The target is a VRR-NUC domain-containing protein from metagenomes, and the sequence used here may be a single domain of it. Its binding site is largely helical, with nonpolar side chains lying beside glutamines and glutamates. The binder is a nanobody of 122 residues, numbered sequentially along the chain, as is the target. All structures and binding effects described here come from computation rather than experiment.

Target sequence: MKRVTEETMLKGQVKDYLNIMGVFNYPVLQGMGAYKGIPDRIMHFKGQVHYLEIKKPKGELSPHQITFQEQCKEDKINYHVIRTIEDLQIIIEEQYNE

Starting nanobody: QVQLVESGGGLVQAGASLRLSCAASGSVLSSVNPIFGWYRQAPGKQRELVAAIIGRRGDTNYADSVKGRFTISRDRAKNMVYLQMNSLKPEDTAVYYCNFSGREGGRAEISWGQGTQVTVSS

A model of the two together, with the target as the first chain:
Amino acid sequence: MKRVTEETMLKGQVKDYLNIMGVFNYPVLQGMGAYKGIPDRIMHFKGQVHYLEIKKPKGELSPHQITFQEQCKEDKINYHVIRTIEDLQIIIEEQYNE
Amino acid sequence: QVQLVESGGGLVQAGASLRLSCAASGSVLSSVNPIFGWYRQAPGKQRELVAAIIGRRGDTNYADSVKGRFTISRDRAKNMVYLQMNSLKPEDTAVYYCNFSGREGGRAEISWGQGTQVTVSS
Repeated sequence: MKRVTEETMLKGQVKDYLNIMGVFNYPVLQGMGAYKGIPDRIMHFKGQVHYLEIKKPKGELSPHQITFQEQCKEDKINYHVIRTIEDLQIIIEEQYNE
Repeated sequence: QVQLVESGGGLVQAGASLRLSCAASGSVLSSVNPIFGWYRQAPGKQRELVAAIIGRRGDTNYADSVKGRFTISRDRAKNMVYLQMNSLKPEDTAVYYCNFSGREGGRAEISWGQGTQVTVSS
């Protein structure tokens, strides 16, 4: 049986949660052609695009991911680091309750 | 603060039904758009959302794996949330958790129950 990392399991949990909650979302495959540091998943929620960077609890952003995050901040683009499903629940709850 | 207590789990044969209950304490339904969910976690897997009841209107959503078999509902007067599980399969075996996500007095609050074991034998 193939070993599954905490990060890989969280990616699946995030996908399933968003699909069940009816939130349009899609993965970004890393590799040739992808912008370095681009987050793992994108969701459309309450009229805005959100980048979701999925990390294990103690995982650090890479230098490329930090640069991408800083560009998002400068451009006022929604960027979230998700380390637990509760992190995602908070984002979804805030948008529902304005 | 919101506290959640699950009950109703047990050992059943495939094809059977169970009804899980989640007793919520505090003014959980005073939140503008409370979200209650039933999650499950099988050994070696991450906790997964299987059913949600959302907001004051009580719209429901389900994982594909349980659609048509599971029904989430609530009794607002008793602060109870239920999961009716019909046509149970061995793959439904897991610890089932009740979850609340909402606001109490303007603060975000997320609460989990202790879990209740459901075991479905072939």

In the starting model, the nanobody's framework lies against target Met9, Gln13, Tyr17, Ile20 and Met21. Binder Ile35 in CDR1 and Ile54 in CDR2 both meet target Met21 and Tyr96, while CDR3 runs along target Glu86, Gln89, Ile90 and Glu93. Each trial edits the best design so far, called the baseline, and is compared with it.

## Trial 1: V32T

V32T, in CDR1, is predicted to be neutral. Binder Val32 only grazes target Asn97, and threonine does the same. Exchanging a methyl group for a hydroxyl preserves the branched shape and apparently matters little at so marginal a contact. Valine stays.

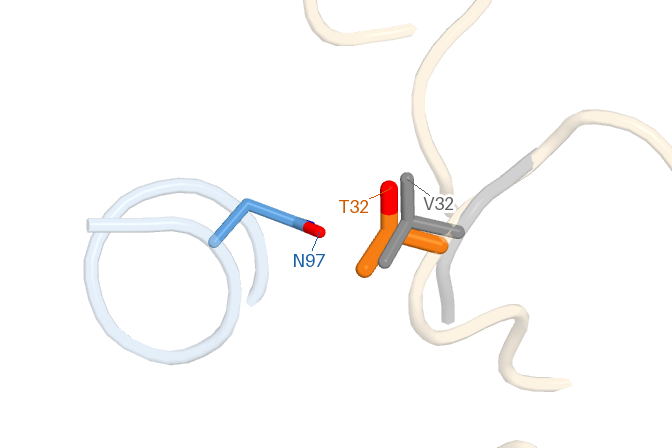
V32T beside target Asn97, with the old side chain in gray, the new one in orange and the target in blue. These views use one predicted model apiece and draw its polar contacts as dashes; a bond that most other predictions lack is treated as absent in the text.

## Trial 2: I54W + G102P

I54W + G102P is predicted to impair binding. In the baseline, binder Ile54 rests against target Met21 and Tyr96, and Gly102 in CDR3 brushes target Glu93. The variant cannot be placed reliably on the target. Tryptophan adds bulk and proline restricts the backbone, but this trial cannot separate their effects. Neither is kept.

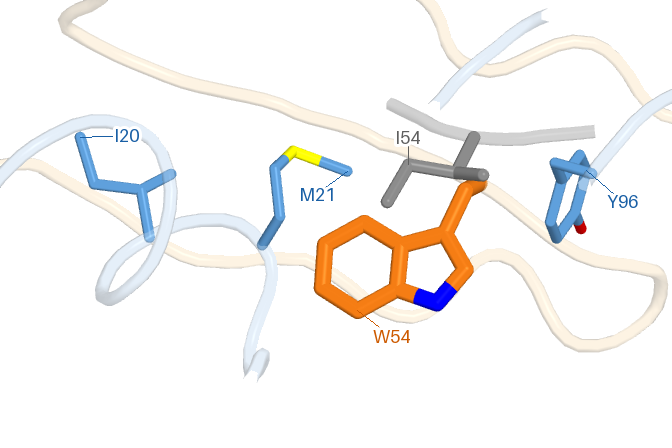
I54W with target Ile20, Met21 and Tyr96.

## Trial 3: N33Q + G102S

With N33Q + G102S, the modelled interaction gets much weaker. Binder Asn33 in CDR1 hydrogen-bonds to the backbone of target Tyr96 in the baseline. Glutamine carries the same amide one carbon farther out, which could spoil that geometry, while serine adds a side chain near target Glu93. The variant's position is too uncertain to test either idea, and both edits are dropped.

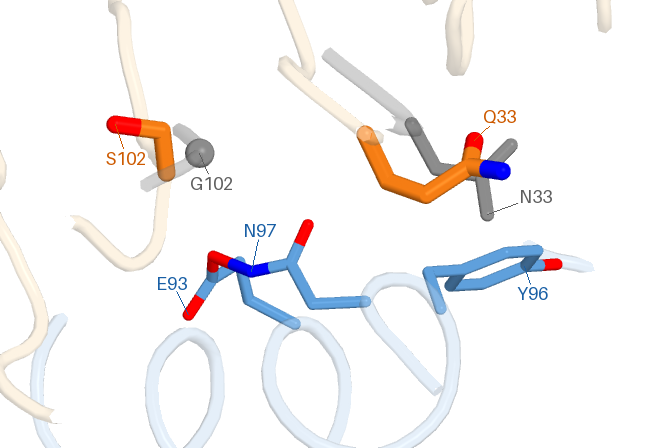
N33Q + G102S near target Glu93, Tyr96 and Asn97.

## Trial 4: G102L

G102L alone is predicted to be deleterious. The glycine's light touch on target Glu93 gives way to a complex with no dependable arrangement. Since glycine offers so little contact, its value may lie in taking up minimal room or in letting CDR3 bend. Leucine is not adopted.

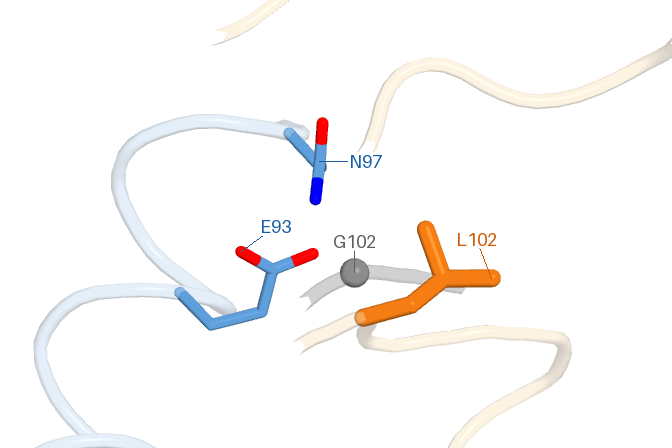
G102L with target Glu93 and Asn97.

## Trial 5: G102R

G102R is also predicted to impair binding. Arginine could in principle pair with target Glu93, but the model finds no trustworthy placement for the nanobody. That a nonpolar and a charged replacement both fare worse suggests a constraint of space or backbone shape. The baseline keeps Gly102.

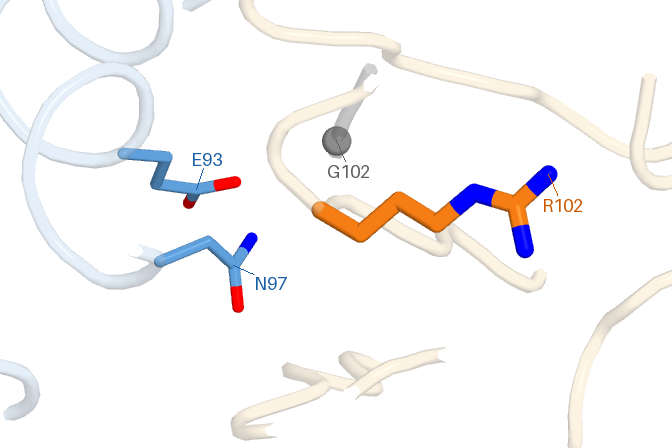
G102R with target Glu93 and Asn97.

## Trial 6: N33Y + I54V

N33Y + I54V is predicted to be strongly deleterious. Tyrosine replaces the small amide bonded to the backbone of target Tyr96, and valine shortens the side chain lying against target Met21 and Tyr96. Crowding at the first position or lost packing at the second could be responsible, but the complex is too poorly defined to say. Both are discarded.

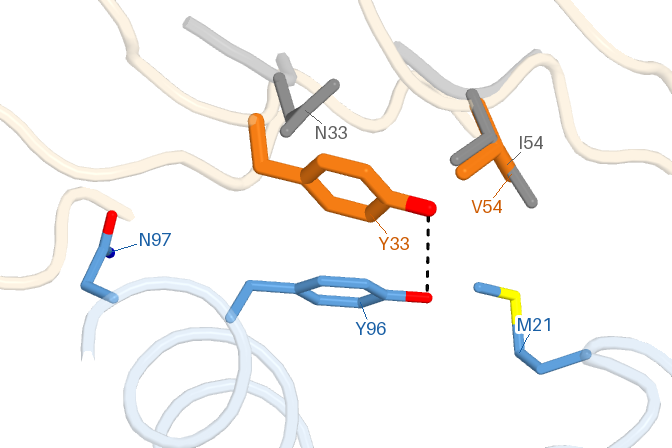
N33Y + I54V near target Met21, Tyr96 and Asn97.

## Trial 7: S30G

S30G leaves predicted binding essentially unchanged. Neither serine nor glycine at this CDR1 position makes lasting contact with the target. Elsewhere, binder Ala108 comes to rest on target Ile90, without a clear benefit. The baseline retains serine.

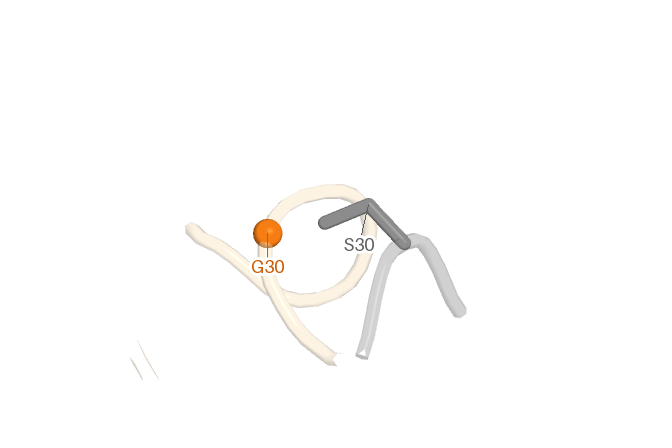
S30G, with the old binder laid onto the new pose and no target residue close enough to draw.

## Trial 8: R57N + A108G

R57N + A108G is predicted to improve binding. Binder position 57 in CDR2 stays clear of the target as either residue, and position 108 in CDR3 only skims target Glu93 before and after. The new contact is between binder Ser101 and target Glu93. A more flexible CDR3 may settle differently, but the contacts do not really explain the gain or assign it to one edit. The pair enters the baseline.

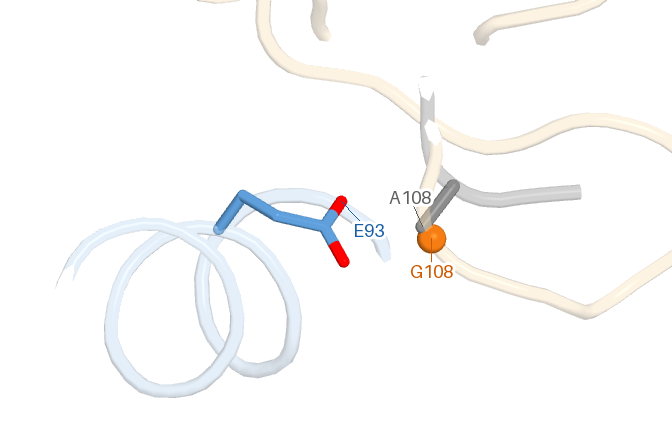
A108G beside target Glu93.

## Trial 9: S31A + I110Y

The modelled interaction becomes far weaker with S31A + I110Y. Binder Ser31 has no persistent target contact, whereas Ile110 in CDR3 sits against target Glu86, Gln89 and Ile90. The variant has no well-defined binding mode. An aromatic ring too large for that spot is the likelier cause, although it is not tested alone. Neither edit is retained.

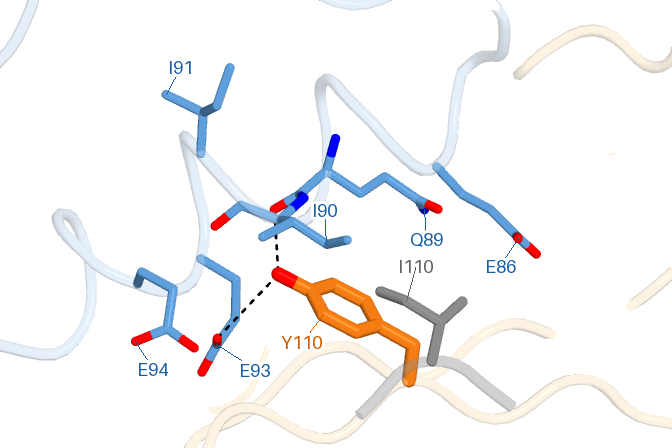
I110Y among target Glu86, Gln89, Ile90 and their neighbors.

## Trial 10: I54M

I54M is predicted to be neutral. Methionine covers target Met21 and Tyr96 as isoleucine does, so this patch appears to accept another nonpolar shape. Binder Arg103 gains a backbone hydrogen bond to target Glu93, while binder Asn33 loses its bond to target Tyr96 and binder Ser101 leaves Glu93. These shifts may cancel out, and Ile54 remains.

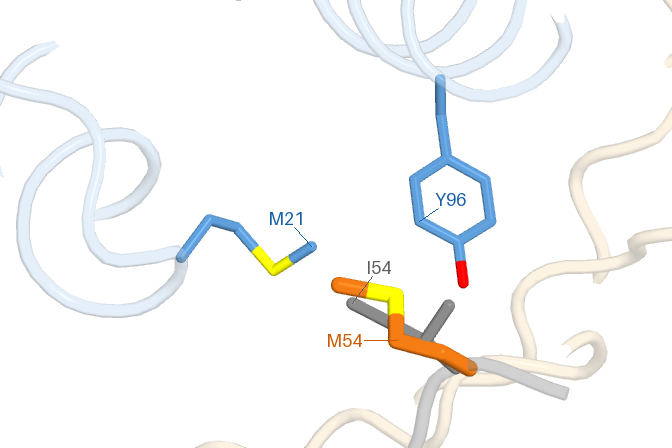
I54M with target Met21 and Tyr96.

## Trial 11: N61I + N99H

N61I + N99H is predicted to impair binding severely. In the baseline, binder Asn61 in CDR2 lies against target Ile20 and Met21, and Asn99 in CDR3 hydrogen-bonds to target Gln89. Isoleucine might seem suited to nonpolar neighbors, but it branches close to the backbone, and histidine changes the size and geometry of the hydrogen-bonding group. With no reliable model of the complex, either could be responsible. Both asparagines stay.

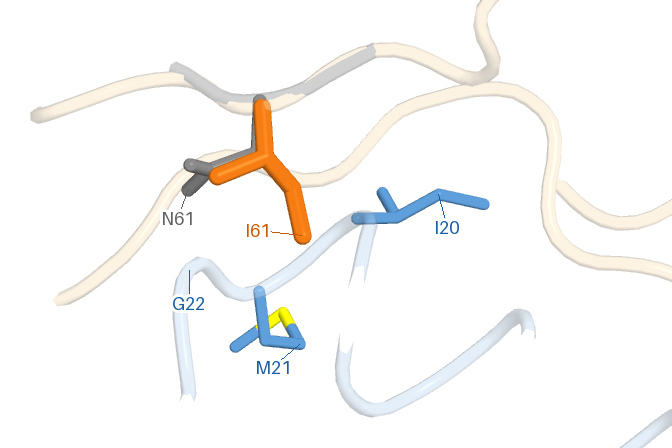
N61I near target Ile20, Met21 and Gly22, with the variant laid onto the earlier design's pose.

## Trial 12: S31W + N33L

S31W + N33L makes the modelled interaction much weaker. Binder Ser31 makes no regular contact, but Asn33 in this baseline touches target Tyr96, hydrogen-bonds to its backbone and has a backbone hydrogen bond with target Asn97. Leucine cannot form side-chain hydrogen bonds, and tryptophan adds considerable bulk to the same loop. The variant's placement is unresolved, and neither edit goes forward.

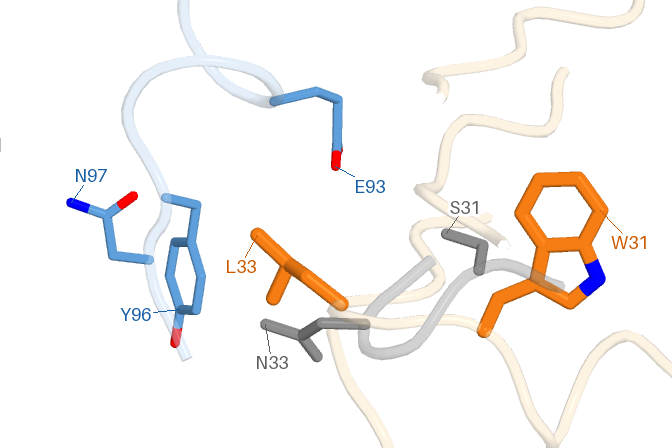
S31W + N33L near target Glu93, Tyr96 and Asn97.

## Trial 13: S101L + G108A

S101L + G108A is predicted to be beneficial. Where binder Ser101 meets only target Glu93, leucine also reaches Gln89. The restored Ala108 sits against target Ile90, whereas glycine merely brushed Glu93. Both edits add nonpolar surface along the helix, and the gain plausibly reflects this, since even glutamine and glutamate offer methylene groups to pack against. Both join the baseline, which still carries Asn57.

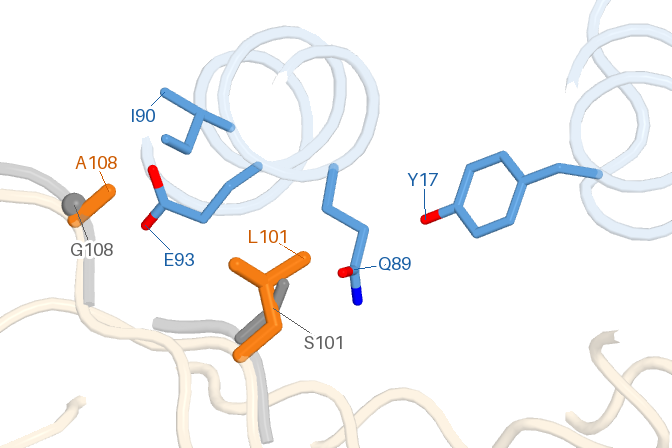
S101L + G108A with target Tyr17, Gln89, Ile90 and Glu93.

## Trial 14: N33L + I35Y

N33L + I35Y is predicted to be highly deleterious. In the current baseline, binder Asn33 only lightly touches target Tyr96 and Asn97, while Ile35 lies against Tyr96. The variant cannot be positioned with any certainty. Tyrosine may crowd the interface, though every variant lacking Asn33 has fared much worse, always alongside a second edit. The pair is set aside.

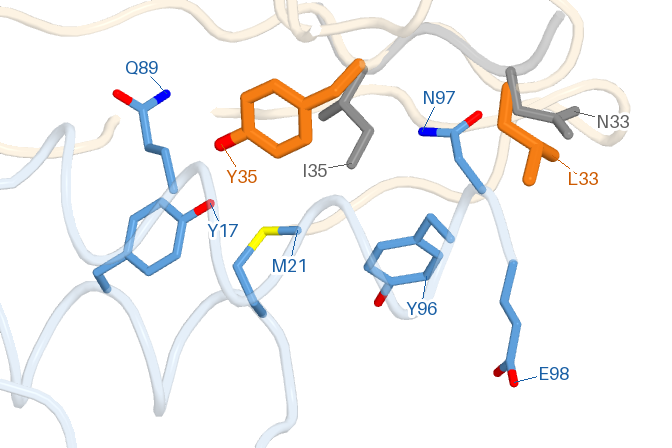
N33L + I35Y near target Met21, Tyr96 and Asn97, with the variant laid onto the earlier design's pose.

## Trial 15: L101V + I110V

With L101V + I110V, the modelled interaction gets stronger. Binder Val101 keeps leucine's contacts with target Gln89 and Glu93, and Val110 stays against Glu86 and Ile90, though it loses Gln89 in this model. Meanwhile, binder Ala52 and Asn61 gain contact with target Met21. Trimming the CDR3 side chains may let the nanobody seat more closely, bringing CDR2 in. The two valines are carried forward together.

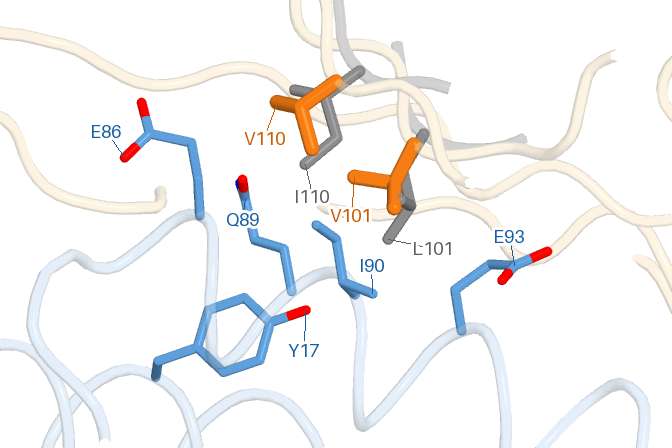
L101V + I110V with target Tyr17, Glu86, Gln89, Ile90 and Glu93.

## Trial 16: I54W

I54W, this time alone, is predicted to improve binding. Tryptophan keeps isoleucine's contacts with target Met21 and Tyr96 and extends to Phe45 and Ile92, so its broad ring appears to fill a hydrophobic patch only partly covered before. Binder Arg56 gains packing and a backbone hydrogen bond with target Tyr96, and binder Asn33 gains a backbone hydrogen bond with target Asn97. The loss in trial 2 may therefore have come from G102P, although the baseline has also changed since then. Trp54 is adopted.

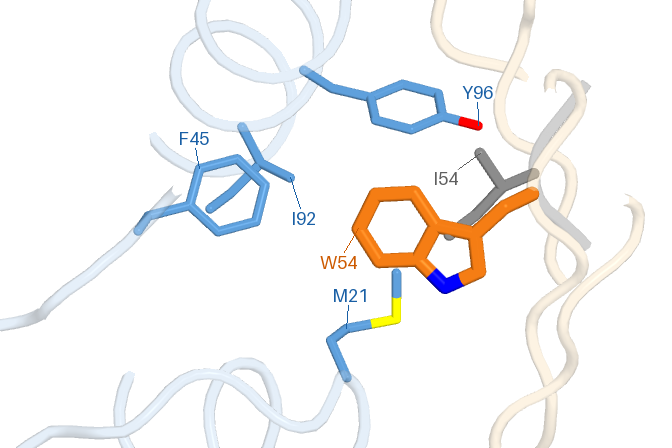
I54W with target Met21, Phe45, Ile92 and Tyr96.

## Trial 17: I35V + R56D

I35V + R56D is predicted to impair binding. Binder Ile35 touches target Glu93 and Tyr96, and the shorter valine holds neither contact. Aspartate at binder position 56 removes a like-charge approach to target Lys46 and still touches and hydrogen-bonds to Tyr96, but gives up arginine's backbone-mediated bonds with that residue and its bond to Asn97. Binder Asn33 also loses its backbone bond to target Asn97, and binder Arg103 leaves target Glu94. These losses seem to outweigh any electrostatic relief, and the baseline stands.

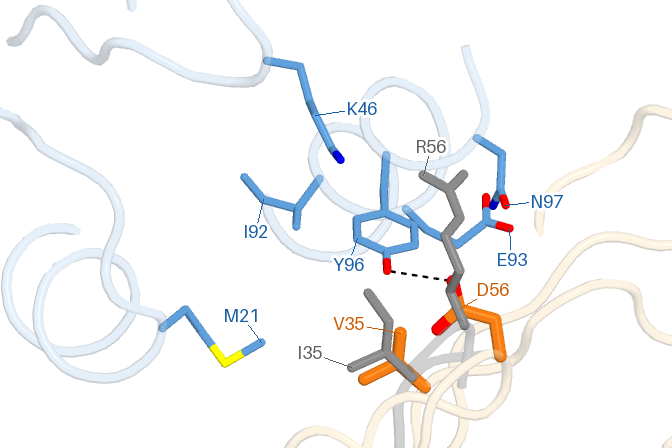
I35V + R56D near target Lys46, Glu93, Tyr96 and Asn97.

## Trial 18: V101R + R103K

V101R + R103K is predicted to weaken binding greatly. Binder Val101 fits against target Gln89 and Glu93, while Arg103 lies along Glu93 and Glu94 and forms a salt bridge with Glu93. Despite the extra positive charge offered to this acidic helix, no credible complex emerges. Arginine may be too long for position 101, or lysine may fail to reproduce the guanidinium group's interactions. Neither is kept.

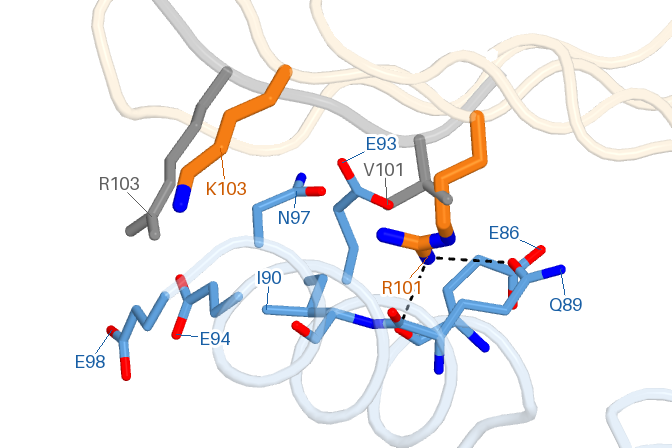
V101R + R103K near target Gln89, Glu93 and Glu94.

## What the target wants

The best design overall is that of trial 16, which differs from the start by I54W + R57N + S101V + I110V. It is predicted to bind far better than the starting nanobody, and its interface is modelled with confidence.

Final nanobody: QVQLVESGGGLVQAGASLRLSCAASGSVLSSVNPIFGWYRQAPGKQRELVAAIWGRNGDTNYADSVKGRFTISRDRAKNMVYLQMNSLKPEDTAVYYCNFVGREGGRAEVSWGQGTQVTVSS

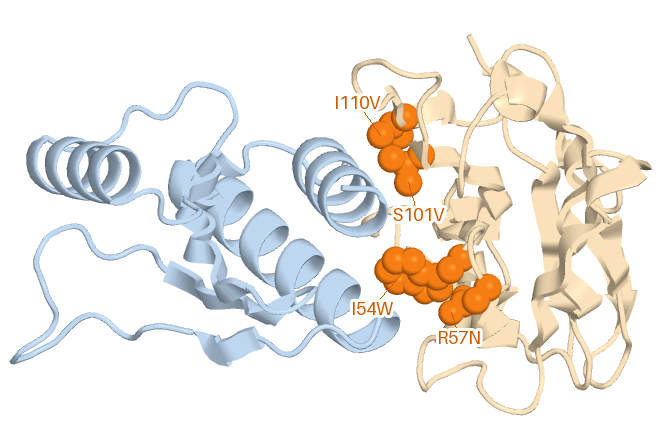
The whole final complex, with the target in pale blue, the binder in pale orange and the side chains that differ from the start as orange spheres.

The predictions favor a large aromatic side chain at binder position 54, covering target Met21, Phase-independent of charge, together with target Phe45, Ile92 and Tyr96. Along the target helix from Glu86 to Glu94 they favor compact nonpolar residues, namely binder Val101, Ala108 and Val110, with Arg103 supplying the salt bridge to Glu93. Gly102 appears best left without a side chain.

Around target Tyr96 and Asn97, the models favor keeping binder Ile35 for packing and Asn33 and Arg56 for hydrogen bonds. Binder Asn61 bonds to the backbone of target Ile20, and Asn99 to target Gln89. These positions were changed only in pairs, so their individual importance is less certain. The framework contacts were never varied: binder Tyr39 bonds to target Gln89, Gln46 and Arg47 to target Gln13, and Trp112 to target Glu86, while Leu49 covers target Tyr17, Ile20 and Met21.

The predictions argue against replacing Gly102 and, more tentatively, against replacing Asn33, putting tyrosine at binder position 35 or 110, or adding charge simply to match a nearby target residue. They favor bulk where the hydrophobic patch has room for it, and small, close-fitting side chains against the helix.